Target sequence: MNYFILSQDERIASAVEPTGVFDVIRQEWLTTEYQDELDEAVIQFDIKQKKENDYLDFLDRPIPLYSNRLKTIIHKFAPKLFVKSVVLVDRERIKQDLYWLMILPRVNCLSEQSEFHRDGSLKRLVLDPDKIGRHTIFQIEGIREPYIIIDLRLAEALLRRDFFGIRLKKVEQAGRRMSHAHD

Starting binder sequence: MLTKEEAEKLLKKYAKDNKKLQELASKKGVKVEGYQYKKPGKSSLVFGFFIDKKTKEVLAEISVEVN

The predicted pose of the binder on its target:
């Protein structure tokens, strides 16, 4: 199974920018412990006022937000994920757009081949596919970087649909190369 | 920020010609997230998303201007 990093296409400078996000929610709420509180909340973020705002299908800063179109596809592959509606508000244009946040499982899936810089940041990411199990979309336990990993089936589903403003990058993995095919 | 009950009342008043939206606004198992924005000295915009509580699917949306 091949795996990919899902990220926002940062080349699109006109991407809408949510503001005041951590005035509305706390970062620790993006864990499994706060799902009941999140499910009852009404969550709305203002946006930075810009001449042009493009509503990409994936916004990964300051937190990951998924368009309804993207959420719908992901939820087919991972129907048990906690998902929460979020509204982005353009008060100048009197416009509101629905997004979703998701609480992803954190998976202990680093290969020992992964490398870190002296400051603890990731230098080389290598996944151990034997540790991933059936996870289709997940985050990586043990790194600082907020990478979101998807499997090949989900990646192919996304690519068939011409989503706007997403990027997929293949992730290096160990074990499948069988560096010791014989003695 | 509107309560769910306030949003449902506003949607029923300003979407009364749409029987499907009226039914969704009162249907059990459907969550509504409704919002009202007031402009200084002007009308307000009310909109909402009707969401199935179990599947998390968007069933409909509405946007209406109110005075």
């Amino acid at each position: 199974m091949n795996y990919f990093i899902l990220s926002q296409d940062e080349r699109i400078a006109s991407a809408v920018e949510p503001t005041g996000v951590f005035d509305v929610i706390r970062q620790e709420w993006l864990t499994t412990e706060y799902q009941d509180e999140l499910d009852e909340a009404v969550i709305q973020f203002d946006i930075k006022q810009k001449k042009e705002n493009d509503y990409l299908d994936f916004l990964d800063r300051p937190i990951p937000l998924y368009s309804n179109r993207l959420k719908t596809i992901i939820h087919k592959f991972a129907p048990k994920l906690f998902v929460k509606s979020v509204v982005l508000v353009d008060r100048e244009r009197i416009k509101q757009d629905l997004y979703w946040l998701m609480i992803l499982p954190r998976v202990n899936c680093l290969s020992e081949q992964s490398e870190f810089h002296r400051d603890g940041s990731l230098k080389r990411l290598v996944l151990d596919p034997d540790k991933i199990g059936r996870h289709t979309i997940f985050q990586i336990e043990g790194i600082r970087e907020p990478y979101i990993i998807i499997d090949l089936r989900l990646a192919e589903a996304l690519l068939r649909r011409d989503f706007f403003g997403i990027r997929l990058k293949k992730v290096e993995q160990a074990g499948r190369r069988m560096s010791h095919a014989h003695d | 920020m509107l309560t769910k009950e306030e949003a449902e009342k506003l949607l029923k008043k300003y979407a009364k010609d749409n029987k499907k939206l009226q039914e969704l606004a009162s249907k059990k198992g459907v969550k509504v997230e409704g919002y009202q924005y007031k402009k200084p000295g002007k009308s307000s915009l009310v909109f909402g998303f009707f969401i199935d509580k179990k599947t998390k699917e968007v069933l409909a949306e509405i946007s209406v201007e109110v005075n």

The target is an immunity MXAN-0049 domain-containing protein from Bacillales, possibly just one domain of it, and the binder is a 67-residue miniprotein. All structures and binding effects here are computed rather than measured, and they could be wrong.

The site lies mostly on the target's strands, where Val83, Val87, Val89, Ile94, Leu98 and Trp100 offer nonpolar surface among the polar Gln44, Ser85 and Gln96. Val42 and Arg91 contribute from loops, and Lys71 and His75 from a helix. The binder meets this surface with two strands and the loop that follows them. Each trial changes the best design so far, called the template, and is compared with it.

## Trial 1: Val58Ser

Binder Val58 sits in the loop after the second strand, just brushing target Asn68, Leu98 and Trp100. With serine in its place, binding is predicted to be worse, so the template stays.

The variant has no reliable pose from which to read new contacts. Serine is smaller and more polar, so it may cover the target's leucine and tryptophan less well, or leave the loop less settled.

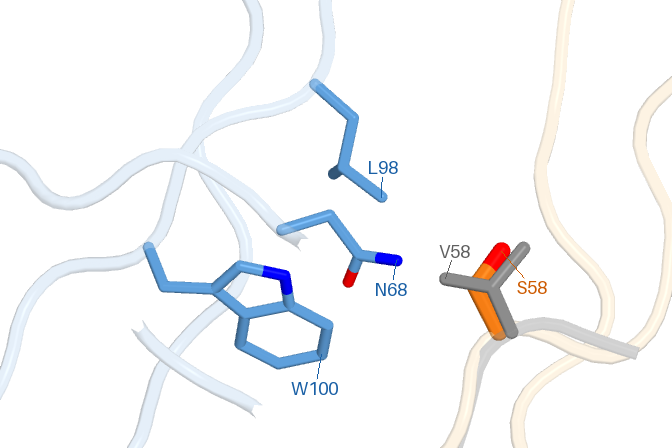
Val58Ser near target Asn68, Leu98 and Trp100, with the old side chain gray, the new one orange and target residues blue. Throughout, dashed lines are the polar contacts of just the one model drawn; only those that persist from model to model count as bonds in the text.

## Trial 2: Glu33Ile, Tyr35Val and Lys56Pro

On the binder's first strand, Glu33 hydrogen bonds to target Ser85, and Tyr35 rests on target Val42 and Val87. In the loop, Lys56 lies against target Val83 and Trp100 while its backbone bonds to target Lys71. Modeled together, the three changes appear to impair binding, and none is kept.

Pro56 preserves the loop's contacts, but Ile33 cannot hydrogen bond through its side chain, and Val35 touches target Val87 and Gln96 without reaching Val42. Nearby aromatic residues rearrange their packing, and binder Tyr37 loses its bond to target Gln96. These losses could explain the result, though no single change can be blamed.

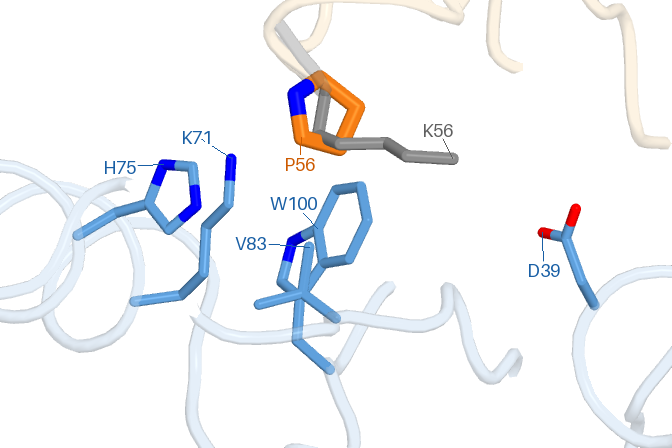
Lys56Pro with target Asp39, Lys71, His75, Val83 and Trp100.

## Trial 3: Phe49Glu

Binder Phe49, on the second strand, presses against target Val87 and Leu98. If it becomes glutamate, the binder is predicted to bind far less strongly. The template is unchanged.

No dependable pose emerges. The likely problem is that a carboxylate must give up water to sit against valine and leucine, which offer no polar partner in return.

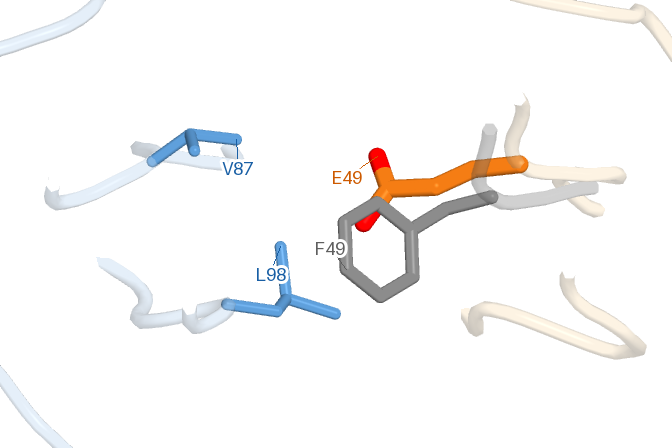
Phe49Glu, overlaid on the template's pose, with target Val87 and Leu98.

## Trial 4: Lys39Glu, Phe47Asp and Thr55Ile

Binder Lys39, on the first strand, leans on target Ile94, and Phe47, on the second, covers target Val87 and Gln96. Loop residue Thr55 grazes target Lys71 and His75. In silico, the triple variant's affinity declines relative to the template, and it is set aside.

Glu39 and Ile55 touch the same residues as their predecessors, but Asp47 retains only Gln96. Binder Tyr37 loses its hydrogen bond to that glutamine, while binder Glu57 gains a salt bridge to target Lys71. Lost coverage of Val87 is a plausible cost, but this trial cannot separate the changes.

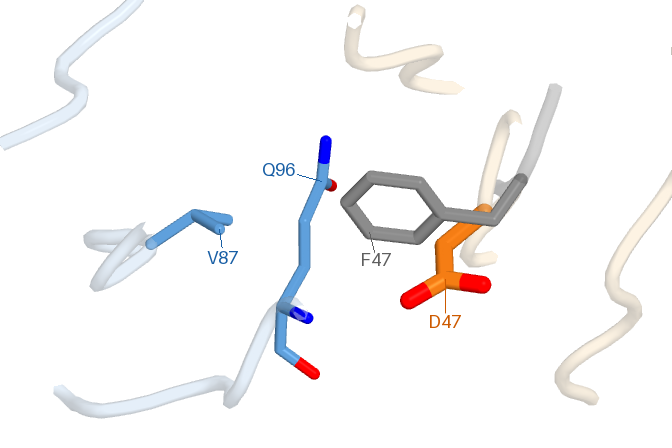
Phe47Asp, one of this trial's changes, with target Val87 and Gln96.

## Trial 5: Phe47Asp

Here the binder's Phe47 ring, lying over target Val87 and Gln96, is replaced on its own. Binding is expected to decrease relative to the template, which stays in place.

Asp47 hardly reaches Gln96 and leaves Val87 altogether. Binder Lys39 picks up packing and a hydrogen bond with target Glu92, apparently without compensating. A short, charged side chain seems a poor substitute for a broad ring, and this change could be enough to explain the previous trial.

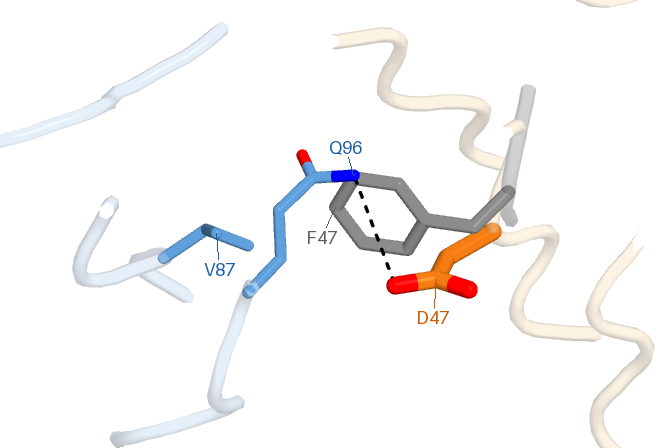
Phe47Asp as a single change, with target Val87 and Gln96.

## Trial 6: Ile51Asn

Binder Ile51, on the second strand, sits against target Trp100. Compared with the template, the asparagine variant is predicted to bind far worse, and it is dropped.

Its pose is too uncertain to interpret. The residues are similar in size, which points toward chemistry: isoleucine's hydrocarbon suits an indole ring, whereas an amide needs hydrogen bonding partners. Asparagine also tends to support strands less well.

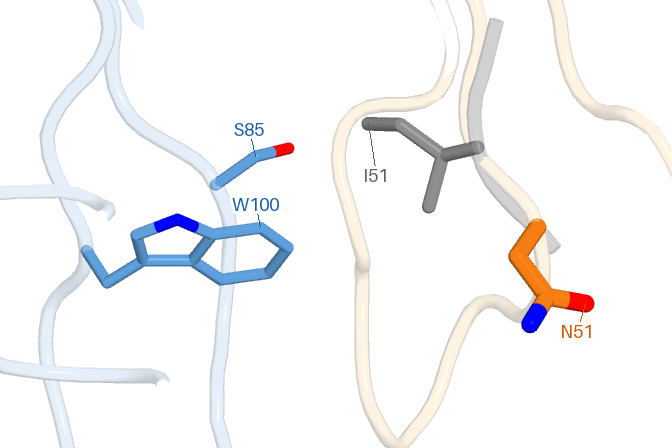
Ile51Asn, overlaid on the template's pose, with target Ser85 and Trp100.

## Trial 7: Lys56Glu

Binder Lys56 contacts target Val83 and Trp100 and makes a backbone hydrogen bond to target Lys71. Reversing its charge appears, in the model, to impair binding severely. The template keeps its lysine.

The variant cannot be placed with confidence. Glutamate has a shorter hydrocarbon stem than lysine, so it may bring its charge too close to this nonpolar patch. Repulsion from nearby target Asp39 could also contribute.

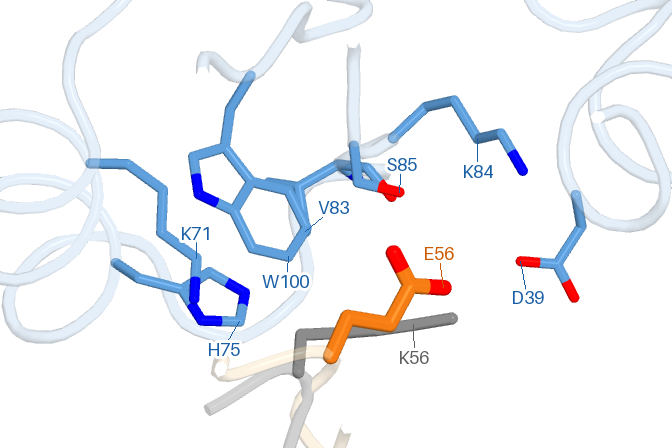
Lys56Glu, overlaid on the template's pose, with target Asp39, Lys71, His75, Val83, Lys84, Ser85 and Trp100.

## Trial 8: Tyr37Trp

Binder Tyr37, on the first strand, lies against target Val89 and Arg91 and hydrogen bonds to target Gln96. With tryptophan here, the binder is predicted to bind far more strongly, and this variant becomes the template.

Trp37 keeps those contacts and also reaches target Ile94. New hydrogen bonds join binder Tyr35 to the backbone of target Ser85, and the backbone of binder Lys38 to target Arg91. The larger ring probably covers more nonpolar surface while still supplying a donor, its indole NH, for Gln96.

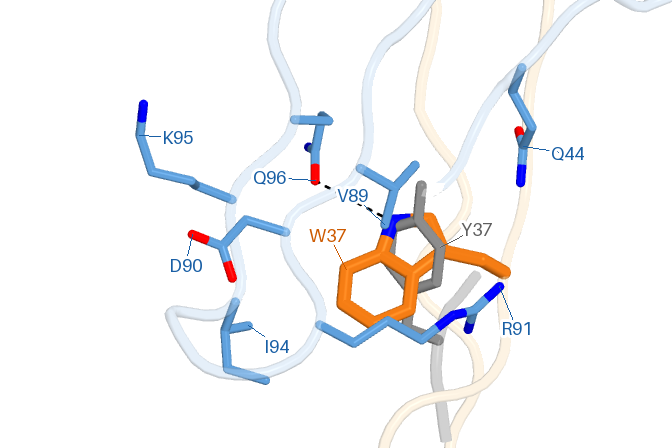
Tyr37Trp with target Gln44, Val89, Arg91, Ile94 and Gln96 among the residues drawn.

## Trial 9: Tyr35Lys

In the new template, binder Tyr35 covers target Val42 and Val87 and hydrogen bonds to target Ser85. Computed affinity drops sharply with lysine here, so the change is rejected.

The binder shifts, and Lys35 touches only target Gln44. The backbone bond from binder Gln36 to that glutamine disappears, as does binder Lys4's packing on target Val42. Gains elsewhere, including a salt bridge from binder Lys56 to target Asp39, seem insufficient. Tyrosine's combination of ring and hydroxyl probably helps seat the strand.

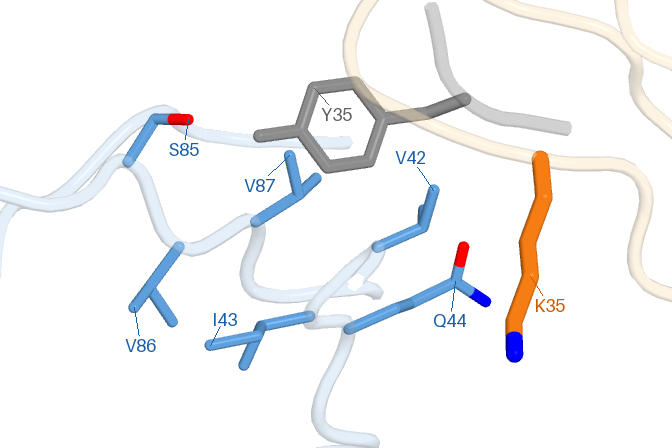
Tyr35Lys with target Val42, Ile43, Gln44, Ser85, Val86 and Val87.

## Trial 10: Lys4Leu

Lys4, in the binder's first helix, touches target Val42 and lies near the like charge of target Lys84. With leucine substituted, binding is expected to decrease, and the template stands.

Leu4 still meets Val42, but binder Tyr35 loses its bond to the backbone of target Ser85. Removing a repulsion might have seemed helpful, yet target Asp39 and Glu40 are also nearby and may favor a positive side chain.

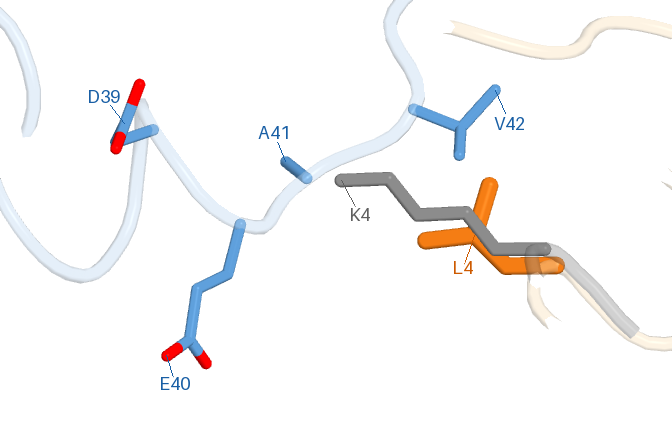
Lys4Leu with target Asp39, Glu40, Ala41 and Val42.

## Trial 11: Lys56Phe

Binder Lys56 now rests on target His75 and Val83, with its backbone still bonded to target Lys71. The phenylalanine variant's predicted binding is about equivalent to the template's, so lysine stays.

Phe56 keeps the backbone bond and lies against target Val83 and Trp100. Positive charge therefore seems dispensable here. Set beside the glutamate result, this suggests that the patch accepts nonpolar surface from either a ring or a long lysine stem.

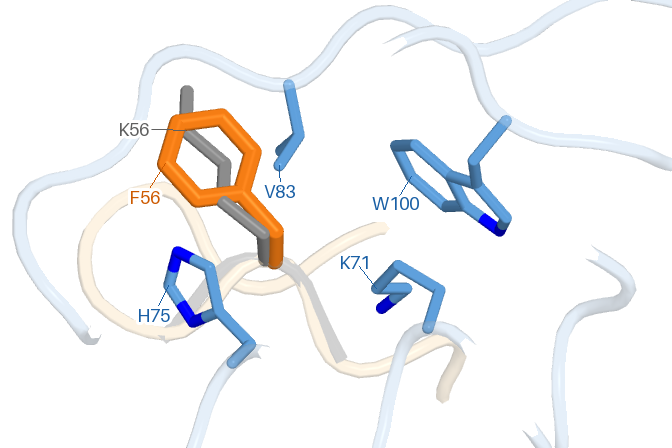
Lys56Phe with target Lys71, His75, Val83 and Trp100.

## Trial 12: Ser44Leu

Binder Ser44, on the second strand, has no consistent contact with the target. Modeling leucine here appears to enhance binding, and the change joins Trp37 in the template.

Leu44 makes no consistent contact either, so the interface does not explain the gain. Leucine might steady the binder's own fold, but that is conjecture.

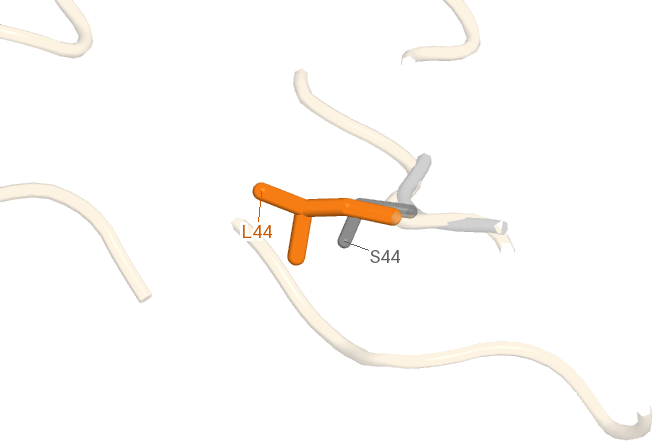
Ser44Leu, with no target residue close enough to draw.

## Trial 13: Phe47Pro

Binder Phe47 still spans target Val87 and Gln96. If it becomes proline, the binder is predicted to bind less strongly, and the template is retained.

Pro47 touches only Gln96, and the pose shifts. The binder's first strand gains contacts with target Ser85 and Gln44, while binder Lys4 loses its hold on target Glu40 and Val42. Like aspartate, proline leaves Val87 untouched, suggesting that reach matters here. It also lacks the backbone NH used in strand pairing.

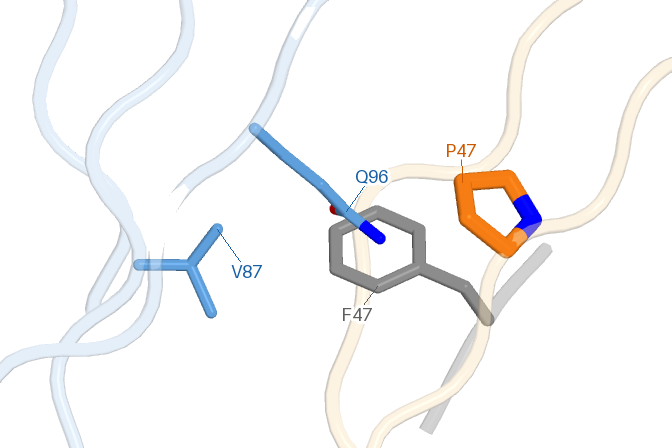
Phe47Pro with target Val87 and Gln96.

## Trial 14: Gln22Lys, Trp37Tyr and Lys39Leu

Gln22, in the binder's second helix, makes no lasting target contact. Binder Trp37 lies on target Val89, Arg91 and Ile94 and bonds to Gln96, while binder Lys39 also touches Ile94. In silico, the combination improves affinity, and all three changes enter the template.

Lys22 has no lasting contact either. Tyr37 packs against target Val89, Arg91 and Gln96 and keeps the Gln96 bond, leaving Ile94 to Leu39. The two hydrogen bonds that arrived with tryptophan disappear, but so does the close approach of binder Lys4 to target Lys84.

Leucine may suit Ile94 well enough to make the larger ring unnecessary. Since the changes come together, none can take the credit, and the result does not show that tyrosine itself beats tryptophan.

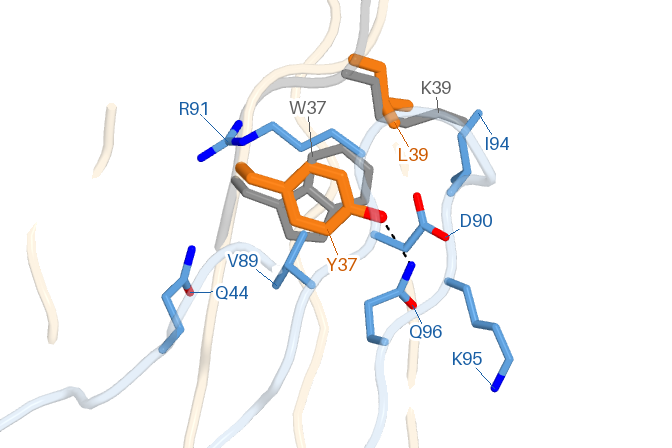
Trp37Tyr and Lys39Leu with target Val89, Arg91, Ile94 and Gln96 among the residues drawn.

## Trial 15: Lys38Leu

Binder Lys38, on the first strand, only skims target Arg91. With leucine there, binding is expected to stay about level, and the template is kept.

Leu38 makes the same marginal contact. In a strand, neighboring side chains point to opposite faces, so this one probably faces away from the surface that binder Tyr37 and Leu39 engage.

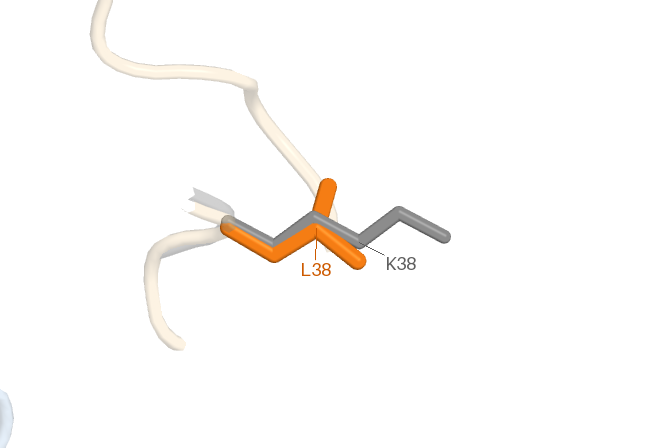
Lys38Leu, with no target residue close enough to draw.

## Trial 16: Lys38Arg

This change keeps the positive charge of binder Lys38, beside its faint contact with target Arg91. Predicted binding is roughly equivalent to the template's, so lysine remains.

Arg38 also just grazes Arg91. With lysine, leucine and arginine faring alike, this side chain seems to contribute little.

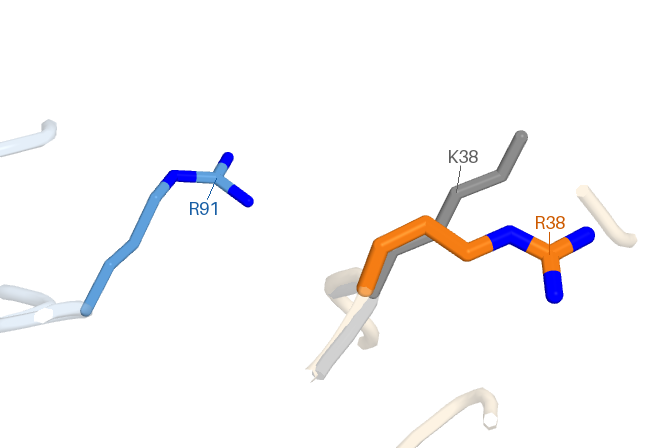
Lys38Arg with target Arg91.

## The resulting design

The best design is the template from trial 14, which differs from the start by Gln22Lys, Lys39Leu and Ser44Leu. It has a confidently modeled interface and is predicted to bind far better than the starting binder.

Final binder sequence: MLTKEEAEKLLKKYAKDNKKLKELASKKGVKVEGYQYKLPGKSLLVFGFFIDKKTKEVLAEISVEVN

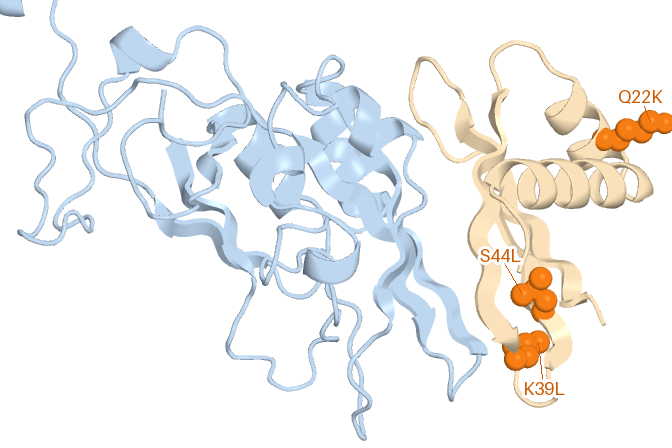
The final complex, with the target pale blue, the binder pale orange and side chains that differ from the start as orange spheres.

## What this target wants

The predictions favor broad nonpolar coverage of the target's strands. On the binder's second strand, that means Phe47 over target Val87 and Gln96, Phe49 against target Leu98, and Ile51 against target Trp100. On the first strand, they favor rings that also hydrogen bond: Tyr35 for target Val42, Val87 and Ser85, and tryptophan or tyrosine at 37 for target Val89, Arg91 and Gln96. Both improvements involving binder position 37 add nonpolar surface against target Ile94, through either Trp37 or Leu39.

At the edges, the models favor binder Lys4, which ends up salt bridged to target Glu40, and either lysine or phenylalanine at binder position 56, against target Val83. Backbone hydrogen bonds from binder residues 36, 55 and 56 to target Gln44, His75 and Lys71 complete the fit. Binder Leu44 helps for reasons the contacts leave open, and position 38 appears tolerant.

The predictions argue against acidic residues at binder positions 47, 49 and 56, lysine at 35, proline at 47, and small polar replacements at 51 and 58. They also argue against adding hydrophobicity indiscriminately, since leucine at position 4 weakens modeled binding even while it keeps the contact with target Val42.